# Tuning a minibinder against the spore protein CsgA

The target was CsgA, a sigma-G-dependent, sporulation-specific acid-soluble spore protein from Virgibacillus.

Target sequence, possibly one domain of the protein: MKVDGVKTIKHTLLYLRESLANYTKDELGLAIYQKIETQNYKTEEEFVQNLDAKEVDYLDSLLKEEINYANSAKDTIRTHQLNEIYELLF

Starting design, a helical minibinder of 91 residues: SELERIIRRAEEAESPRDLLRAIDEFAEVQSSLSKEDIGRIQDAVIEQLKVLAAKSGEQAERKEKRFDHIAKLFKDDPAAALRFIRKKLAA

In silico complex, binder last:
Amino acid sequence: MKVDGVKTIKHTLLYLRESLANYTKDELGLAIYQKIETQNYKTEEEFVQNLDAKEVDYLDSLLKEEINYANSAKDTIRTHQLNEIYELLF
Amino acid sequence: SELERIIRRAEEAESPRDLLRAIDEFAEVQSSLSKEDIGRIQDAVIEQLKVLAAKSGEQAERKEKRFDHIAKLFKDDPAAALRFIRKKLAA
């Protein structure tokens, strides 16, 4: 029997967390990073629904840049994973 | 008034581009508007986004989730929400 419920970070959120690790000096970047690290979101939609307006605006710009970079590097898996979150913001 | 003109322009929007123009006009005067006036603009923008979405083939459940999310962002931070919506309409 498990001592506690095991939280599993969604696969797409792990790709986002990796990108955010380079942005944690920004207050908003750190805030979003910490939400992924500390919360047990069941879906990407739940994660997005728990972002405030400044975090959504910040993440939208960050994802646009990170997707462009991943695409230019021909990292098709990362491009698709990040784009799943990007499309849920709106 | 200028506010009433901006609201009417948003309500008359027939495309995302038309709505973008109304949002740009709001941004020009935003610093001079009261919290109540900002609320009227956000209500107009949300309602017109619903009208534009009704013209699309998007599923009703997806639209409802999107508008609930947008309304929540406006309640939290109207300026940040408008910046975000403006970017999405311009894309």

The site was a mostly helical surface that combined nonpolar target residues, including Ala53, Val56, Leu89 and the terminal Phe90, with the acidic Glu45, Asp52, Asp57 and Asp60. All structures and binding outcomes described here were computed by a predictive model rather than measured.

The starting binder met this surface mainly through helices 4 and 5. Each trial altered the current lead, meaning the best design so far, and was compared with it. Substitutions always refer to the binder.

## Trial 1: p.Ile70Leu

With p.Ile70Leu, predicted affinity decreased, and the starting design remained the current lead. Binder Ile70, in helix 4, rested against target Phe90, and leucine did too. The two side chains are equal in size but branch at different carbons, so leucine may have fitted these surroundings less well, although the contacts showed no difference.

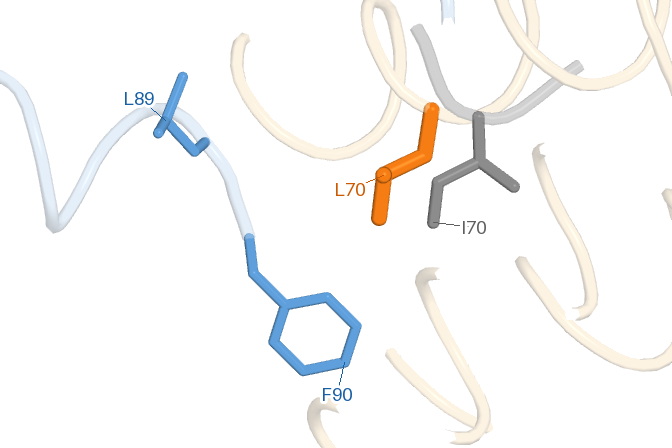
The p.Ile70Leu substitution, with the old side chain in gray, the new one in orange, and target Leu89 and Phe90 in blue. Only one of the repeated predictions is pictured each time, with dashes for its possible hydrogen bonds; the text follows the consensus of the predictions, so the two can differ.

## Trial 2: p.Lys65Leu + p.Asp77His + p.Lys87Gln

Computed binding went down sharply with p.Lys65Leu + p.Asp77His + p.Lys87Gln, and the set was discarded. Each original residue had formed salt bridges: binder Lys65 in helix 4 with target Glu45, loop residue Asp77 with target Lys54, and Lys87 in helix 5 with target Asp57 and Asp60. The variant could not be placed reliably on the target. Losing complementary charges was a plausible cause, but no single substitution could be blamed.

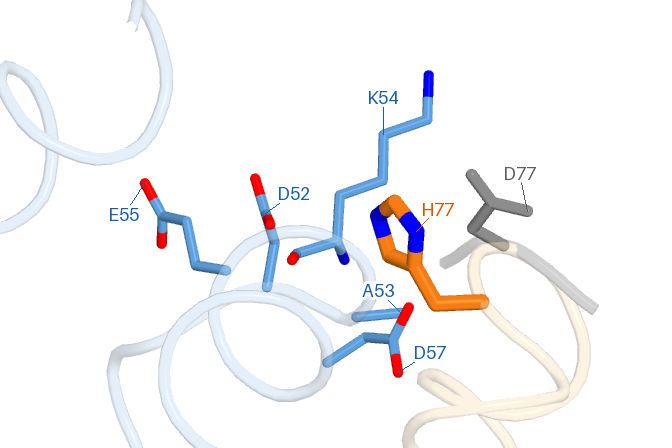
The p.Asp77His substitution overlaid on the earlier pose, near target Asp52, Ala53 and Lys54.

## Trial 3: p.Glu4Asp + p.Ile23Leu + p.Gln59Glu

The combination p.Glu4Asp + p.Ile23Leu + p.Gln59Glu increased predicted affinity and became the current lead. These positions, in helix 1, helix 2 and a loop respectively, had no persistent contact with the target before or after. Elsewhere, binder Ile85 lost its contact with target Phe90. The contacts did not explain the gain, and the credit belonged to the set as a whole.

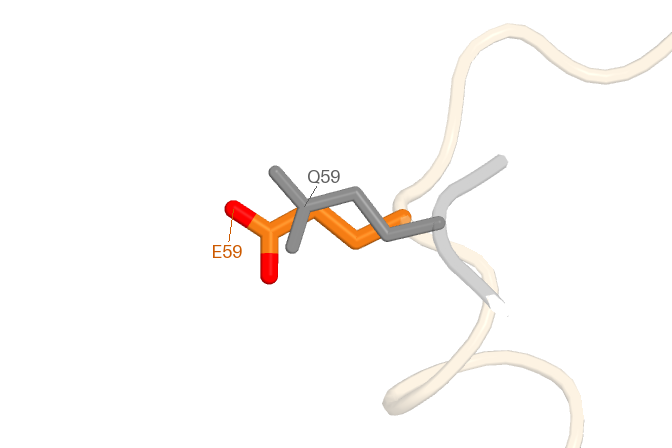
The p.Gln59Glu substitution, with no target residue close enough to draw.

## Trial 4: p.His69Gln + p.Lys72Glu + p.Lys88Arg

A large decrease in predicted affinity followed p.His69Gln + p.Lys72Glu + p.Lys88Arg, so none was kept. In helix 4, binder His69 had lain against target Val48 and Gln49, while binder Lys72 hydrogen-bonded to that glutamine's backbone. In helix 5, binder Lys88 had paired with target Asp60, touched Phe90 and hydrogen-bonded to Tyr86.

No dependable complex emerged. Glutamate cannot replace lysine as a hydrogen-bond donor, and arginine keeps the charge but has a broader tip. Either difference, or the loss of the histidine ring, might have mattered.

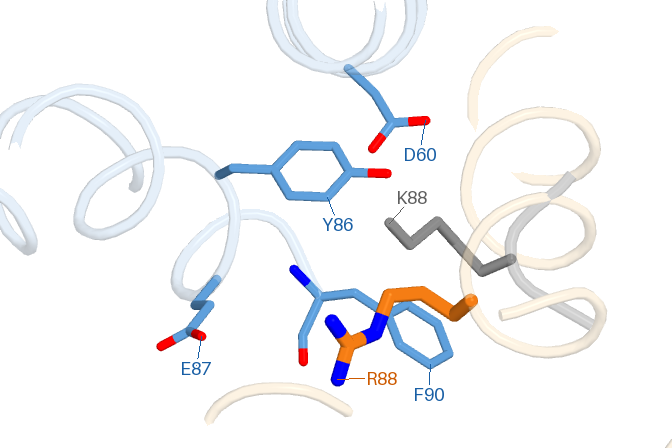
The p.Lys88Arg substitution overlaid on the earlier pose, with target Asp60, Tyr86, Glu87 and Phe90.

## Trial 5: p.Arg66Glu + p.Ile70Glu + p.Lys72Glu

Introducing p.Arg66Glu + p.Ile70Glu + p.Lys72Glu sent computed binding far down, and the current lead stood. Binder Arg66 and Ile70 had both touched target Phe90, and binder Lys72 had bonded to the backbone of target Gln49. With glutamates at these helix 4 positions, the binding arrangement became uncertain. Burying a carboxylate against a phenyl ring is costly, and the added negative charge probably also suited this acidic site poorly.

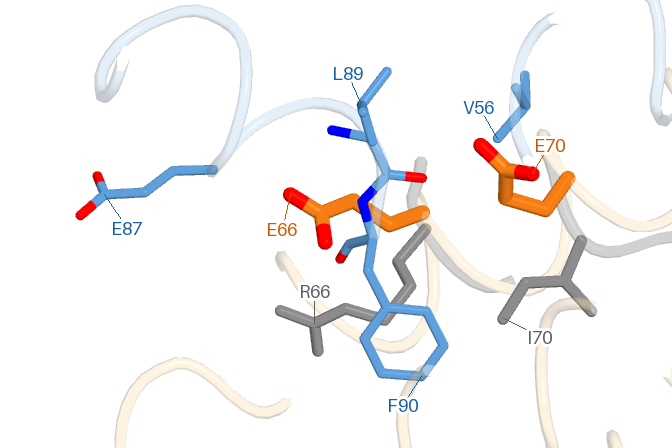
The p.Ile70Glu and p.Arg66Glu substitutions overlaid on the earlier pose, with target Val56, Glu87, Leu89 and Phe90.

## Trial 6: p.Lys65Leu + p.Arg66Asn + p.Asp77Phe

For p.Lys65Leu + p.Arg66Asn + p.Asp77Phe, predicted affinity decreased greatly, and the variant was dropped. Leucine and phenylalanine could not reproduce the salt bridges from binder Lys65 and Asp77 to target Glu45 and Lys54. Asparagine also had much less reach than the arginine that had touched target Phe90. These remained possible explanations only, because the variant had no trustworthy placement.

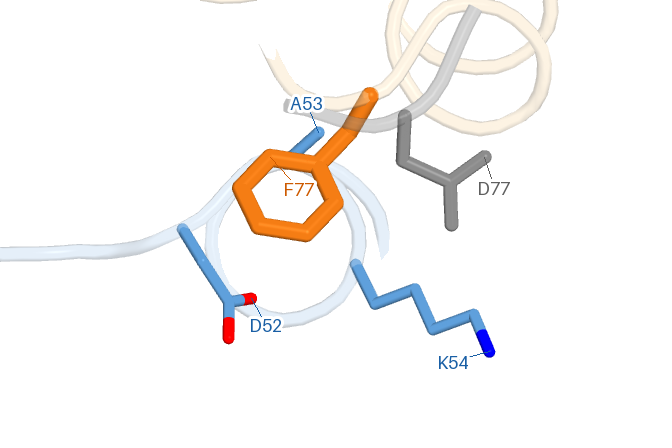
The p.Asp77Phe substitution overlaid on the earlier pose, beside target Asp52, Ala53 and Lys54.

## Trial 7: p.Asp76Leu + p.Phe84Tyr + p.Lys88Ile

With p.Asp76Leu + p.Phe84Tyr + p.Lys88Ile, computed binding went down steeply, and the set was rejected. Binder Asp76, in a loop, had sat near the like-charged target Asp52 but also hydrogen-bonded to the backbone of target Ala53. Binder Phe84, in helix 5, had nestled among target Val56, Asp57, Asp60, Leu89 and Phe90.

The variant docked differently. Its Leu76 met target Thr79 and His80, its Tyr84 lay against target Glu87, and its Ile88 had no lasting partner. A hydroxyl added to a close-fitting ring, or the loss of lysine's salt bridge to target Asp60, may have disfavored the original arrangement.

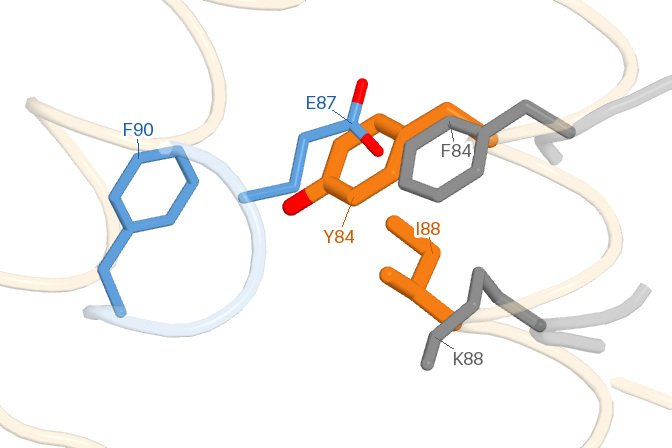
The p.Phe84Tyr and p.Lys88Ile substitutions with target Glu87 and Phe90, the old binder superimposed on the new pose.

## Trial 8: p.Arg62Lys

The substitution p.Arg62Lys left predicted affinity about the same and was not adopted. Binder Arg62, in helix 4, had hydrogen-bonded to the backbone of target Glu87 and Phe90, whereas lysine made no consistent contact. Those bonds apparently contributed little on balance, as can happen when water offers equally good partners.

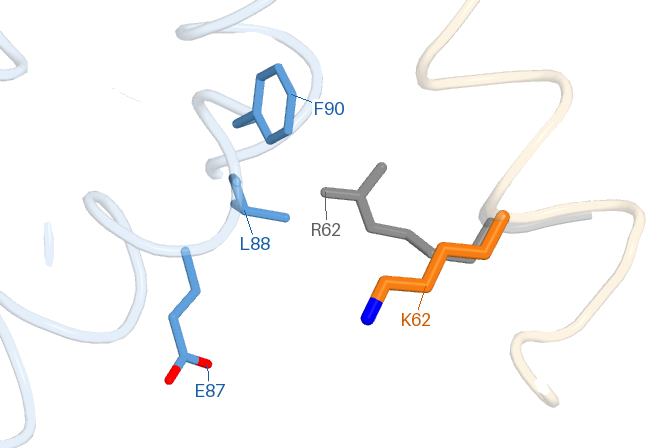
The p.Arg62Lys substitution near target Glu87, Leu88 and Phe90.

## Trial 9: p.Arg66Glu + p.Arg83Gln + p.Lys87Arg

Predicted affinity decreased markedly with p.Arg66Glu + p.Arg83Gln + p.Lys87Arg, leaving the current lead in place. Binder Arg66 had touched target Phe90, and binder Arg83, in helix 5, had paired with target Asp57. Binder Lys87 had bridged target Asp57 and Asp60 while hydrogen-bonding to Ser61. The variant's position could not be established. Reduced positive charge facing an acidic site was a reasonable suspect, although the effect of arginine at binder position 87 could not be separated out.

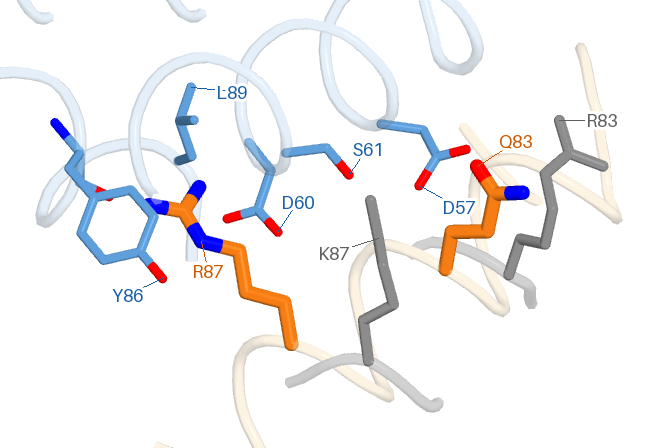
The p.Lys87Arg and p.Arg83Gln substitutions overlaid on the earlier pose, near target Asp57, Asp60 and Ser61.

## Trial 10: p.Pro16Asn

Computed binding went up with p.Pro16Asn, which was carried into the current lead. Neither residue at this helix 2 position made lasting contact with the target, yet the interface changed. Binder Leu49 and Ile85 gained contact with target Phe90, and binder Phe74 with target Ala53. Meanwhile, binder Lys65 lost its salt bridge to target Glu45, and binder Ala80 left target Ala53 and Lys54.

Proline restricts the backbone, so replacing it may have let the helices settle differently, favoring nonpolar packing around the target's terminal ring.

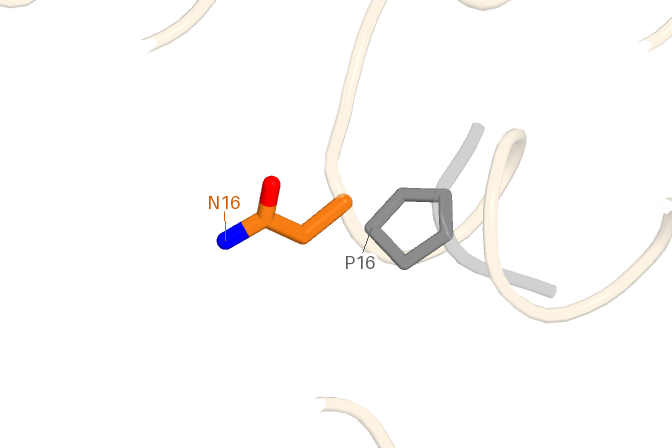
The p.Pro16Asn substitution, with no target residue within drawing range.

## Trial 11: p.Glu2Asp + p.Gln30Val + p.Gln42Arg

Together, p.Glu2Asp + p.Gln30Val + p.Gln42Arg greatly decreased predicted affinity and were set aside. None of these positions, in helices 1, 2 and 3, engaged the target before or after. Binder Arg66, however, lost its hydrogen bonds to the backbone of target Leu88 and Leu89, along with its packing against the latter. It bonded to the backbone of target Phe90 instead, while binder His69 gained contacts with target Val48 and Leu51. The effect was presumably indirect.

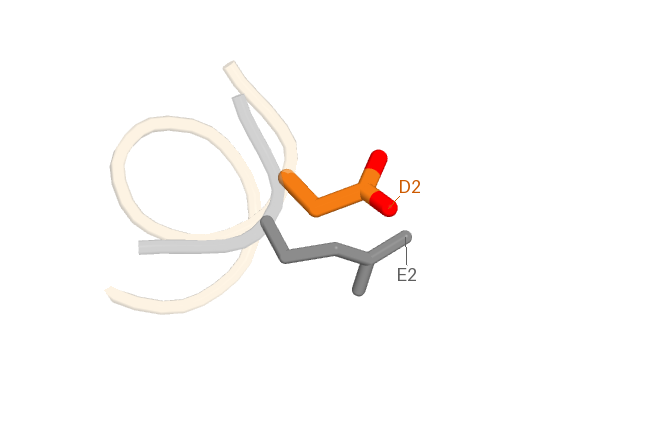
The p.Glu2Asp substitution, with the old binder superimposed on the new pose and no target residue nearby.

## Trial 12: p.Asp37Glu

After p.Asp37Glu, computed binding went down, so aspartate stayed. The substitution lengthened a helix 3 side chain without changing its charge, and neither version held a target contact. Binder His69 and Ala80 gained packing, but binder Leu49 left target Phe90, and binder Arg66 lost its bonds to the backbone of target Leu88 and Leu89. The contacts near the target's terminus may have been worth more than their replacements.

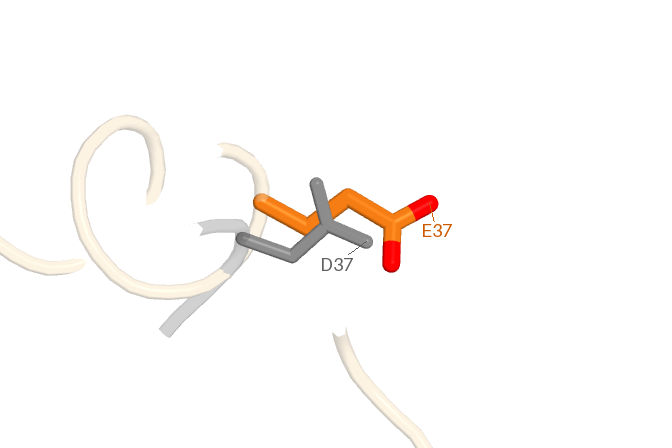
The p.Asp37Glu substitution, with the old binder laid onto the new pose and no target residue in range.

## Trial 13: p.Asp37Glu + p.Gln42Arg + p.Ile70Leu

Predicted affinity was essentially unchanged by p.Asp37Glu + p.Gln42Arg + p.Ile70Leu, and the current lead was retained. Binder positions 37 and 42 stayed out of the interface, while Leu70 still touched target Phe90. Binder Leu49 and Phe67 lost contact with that ring, and binder Phe74 with target Ala53. In exchange, binder Lys65, Arg66 and His69 gained contacts with target Gln49, Leu88 and Val48, respectively.

Both p.Asp37Glu and, in the starting design, p.Ile70Leu had lowered computed binding alone. Their effects therefore seemed to depend on the surrounding sequence.

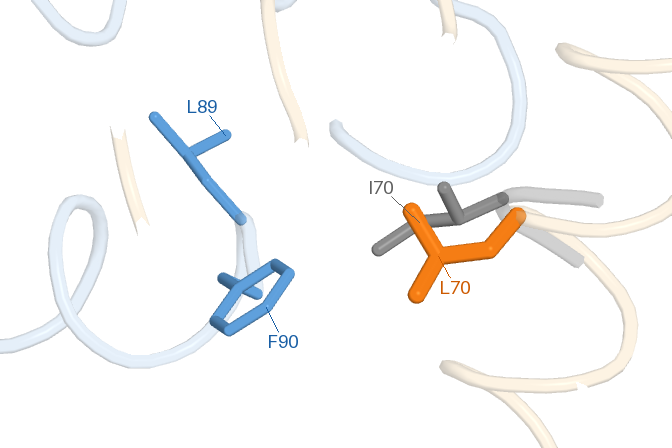
The p.Ile70Leu substitution beside target Leu89 and Phe90.

## Trial 14: p.Gln30Val

On its own, p.Gln30Val drove computed binding far down and was not kept. Neither side chain at this helix 2 position engaged the target, but the binder shifted. Its Leu49 left target Phe90, and its Arg66 lost the bonds to target Leu88 and Leu89. New contacts, including a salt bridge from binder Lys65 to target Glu45, evidently did not compensate. Valine favors helices less than glutamine does and may have disturbed the bundle.

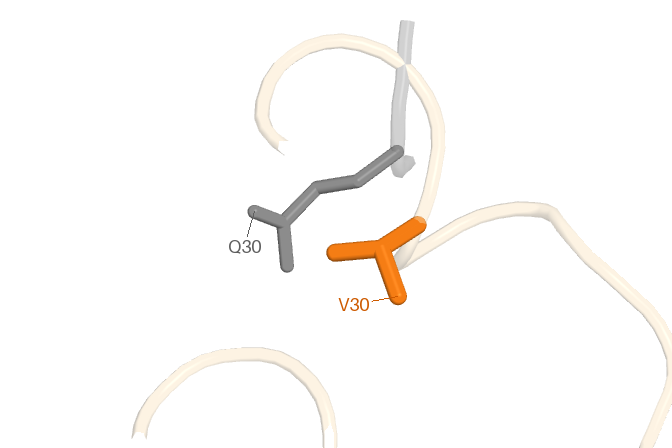
The p.Gln30Val substitution, with the old binder aligned to the new pose and no target residue near enough to show.

## Trial 15: p.Ala54Glu

The substitution p.Ala54Glu brought a large decrease in predicted affinity and was discarded. Binder position 54, in helix 3, had no stable target contact in either form. Binder Lys65, Arg66 and Lys72 gained polar contacts, but the packing of binder Leu49 against target Phe90 again disappeared, as did the bonds from binder Arg66 to target Leu88 and Leu89. A larger, charged side chain may have altered how helix 3 sat against its neighbors.

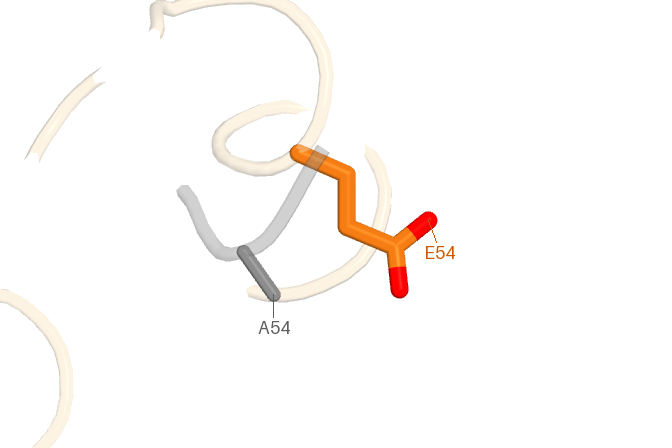
The p.Ala54Glu substitution, with no target residue close enough to appear.

## Trial 16: p.Gln48Arg

Computed binding went down with p.Gln48Arg, so glutamine was retained. The substitution added positive charge to helix 3, but neither residue made a sustained contact with the target. The contacts left this decrease unexplained.

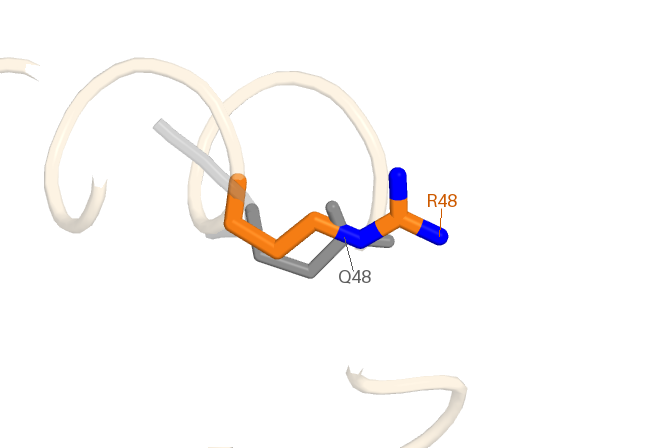
The p.Gln48Arg substitution, with no target residue in drawing range.

## Trial 17: p.Gln42Arg

Tested alone, p.Gln42Arg sharply decreased predicted affinity and was rejected. This helix 3 position remained outside the interface, but the binder moved. Its Leu49 lost target Phe90, and its Arg66 lost the backbone bonds to target Leu88 and Leu89. Binder Lys65 regained target Glu45, while binder Asp76 bonded to the backbone of target Ala53 and approached the like-charged Asp52. The same substitution had been tolerated in trial 13, so its cost appeared to depend on the accompanying residues.

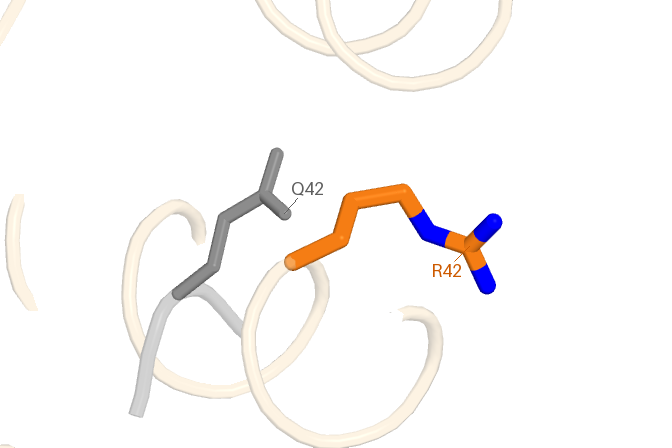
The p.Gln42Arg substitution, with the old binder superimposed on the new pose and no target residue close by.

## The final design and what the predictions favored

The best design came from trial 10 and carried p.Glu4Asp + p.Pro16Asn + p.Ile23Leu + p.Gln59Glu. Its predicted affinity was far higher than that of the starting design, and its interface was modelled with confidence, although none of the substituted residues made steady contact with the target.

Final sequence: SELDRIIRRAEEAESNRDLLRALDEFAEVQSSLSKEDIGRIQDAVIEQLKVLAAKSGEEAERKEKRFDHIAKLFKDDPAAALRFIRKKLAA

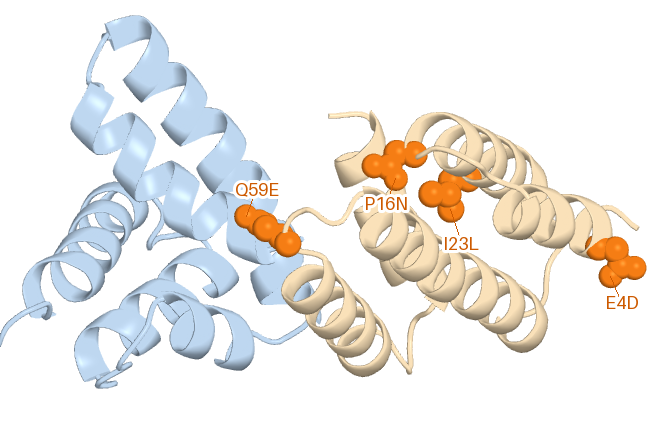
The final complex, with the target in pale blue, the binder in pale orange and side chains that differ from the start as orange spheres.

The predictions favored a largely nonpolar cradle for target Phe90, built from binder Leu49, Phe67, Ile70, Ile85 and Leu89 and flanked by the long side chains of Arg66 and Lys88. Binder Leu73 and Phe74 covered target Ala53, and the aromatic ring of binder Phe84 lay against target Val56, Asp57 and Asp60.

They also favored positive, hydrogen-bonding side chains. Binder Lys87 and Lys88 met the acidic patch of target Asp57 and Asp60, while binder Arg66 bonded to the backbone of target Leu88 and Leu89. Most of these preferences were inferred from contacts and combined substitutions rather than isolated tests.

The changes to avoid, by these predictions, were combinations that removed salt bridges, put glutamates on the binding face of helix 4, or replaced binder Phe84 and Lys88 together. Away from the interface, the predictions favored asparagine at binder position 16 and disfavored the single substitutions tried at Gln30, Asp37, Gln42, Gln48 and Ala54. Most of those cost contacts at the target's terminus, suggesting that the supporting helices helped position the residues around target Phe90.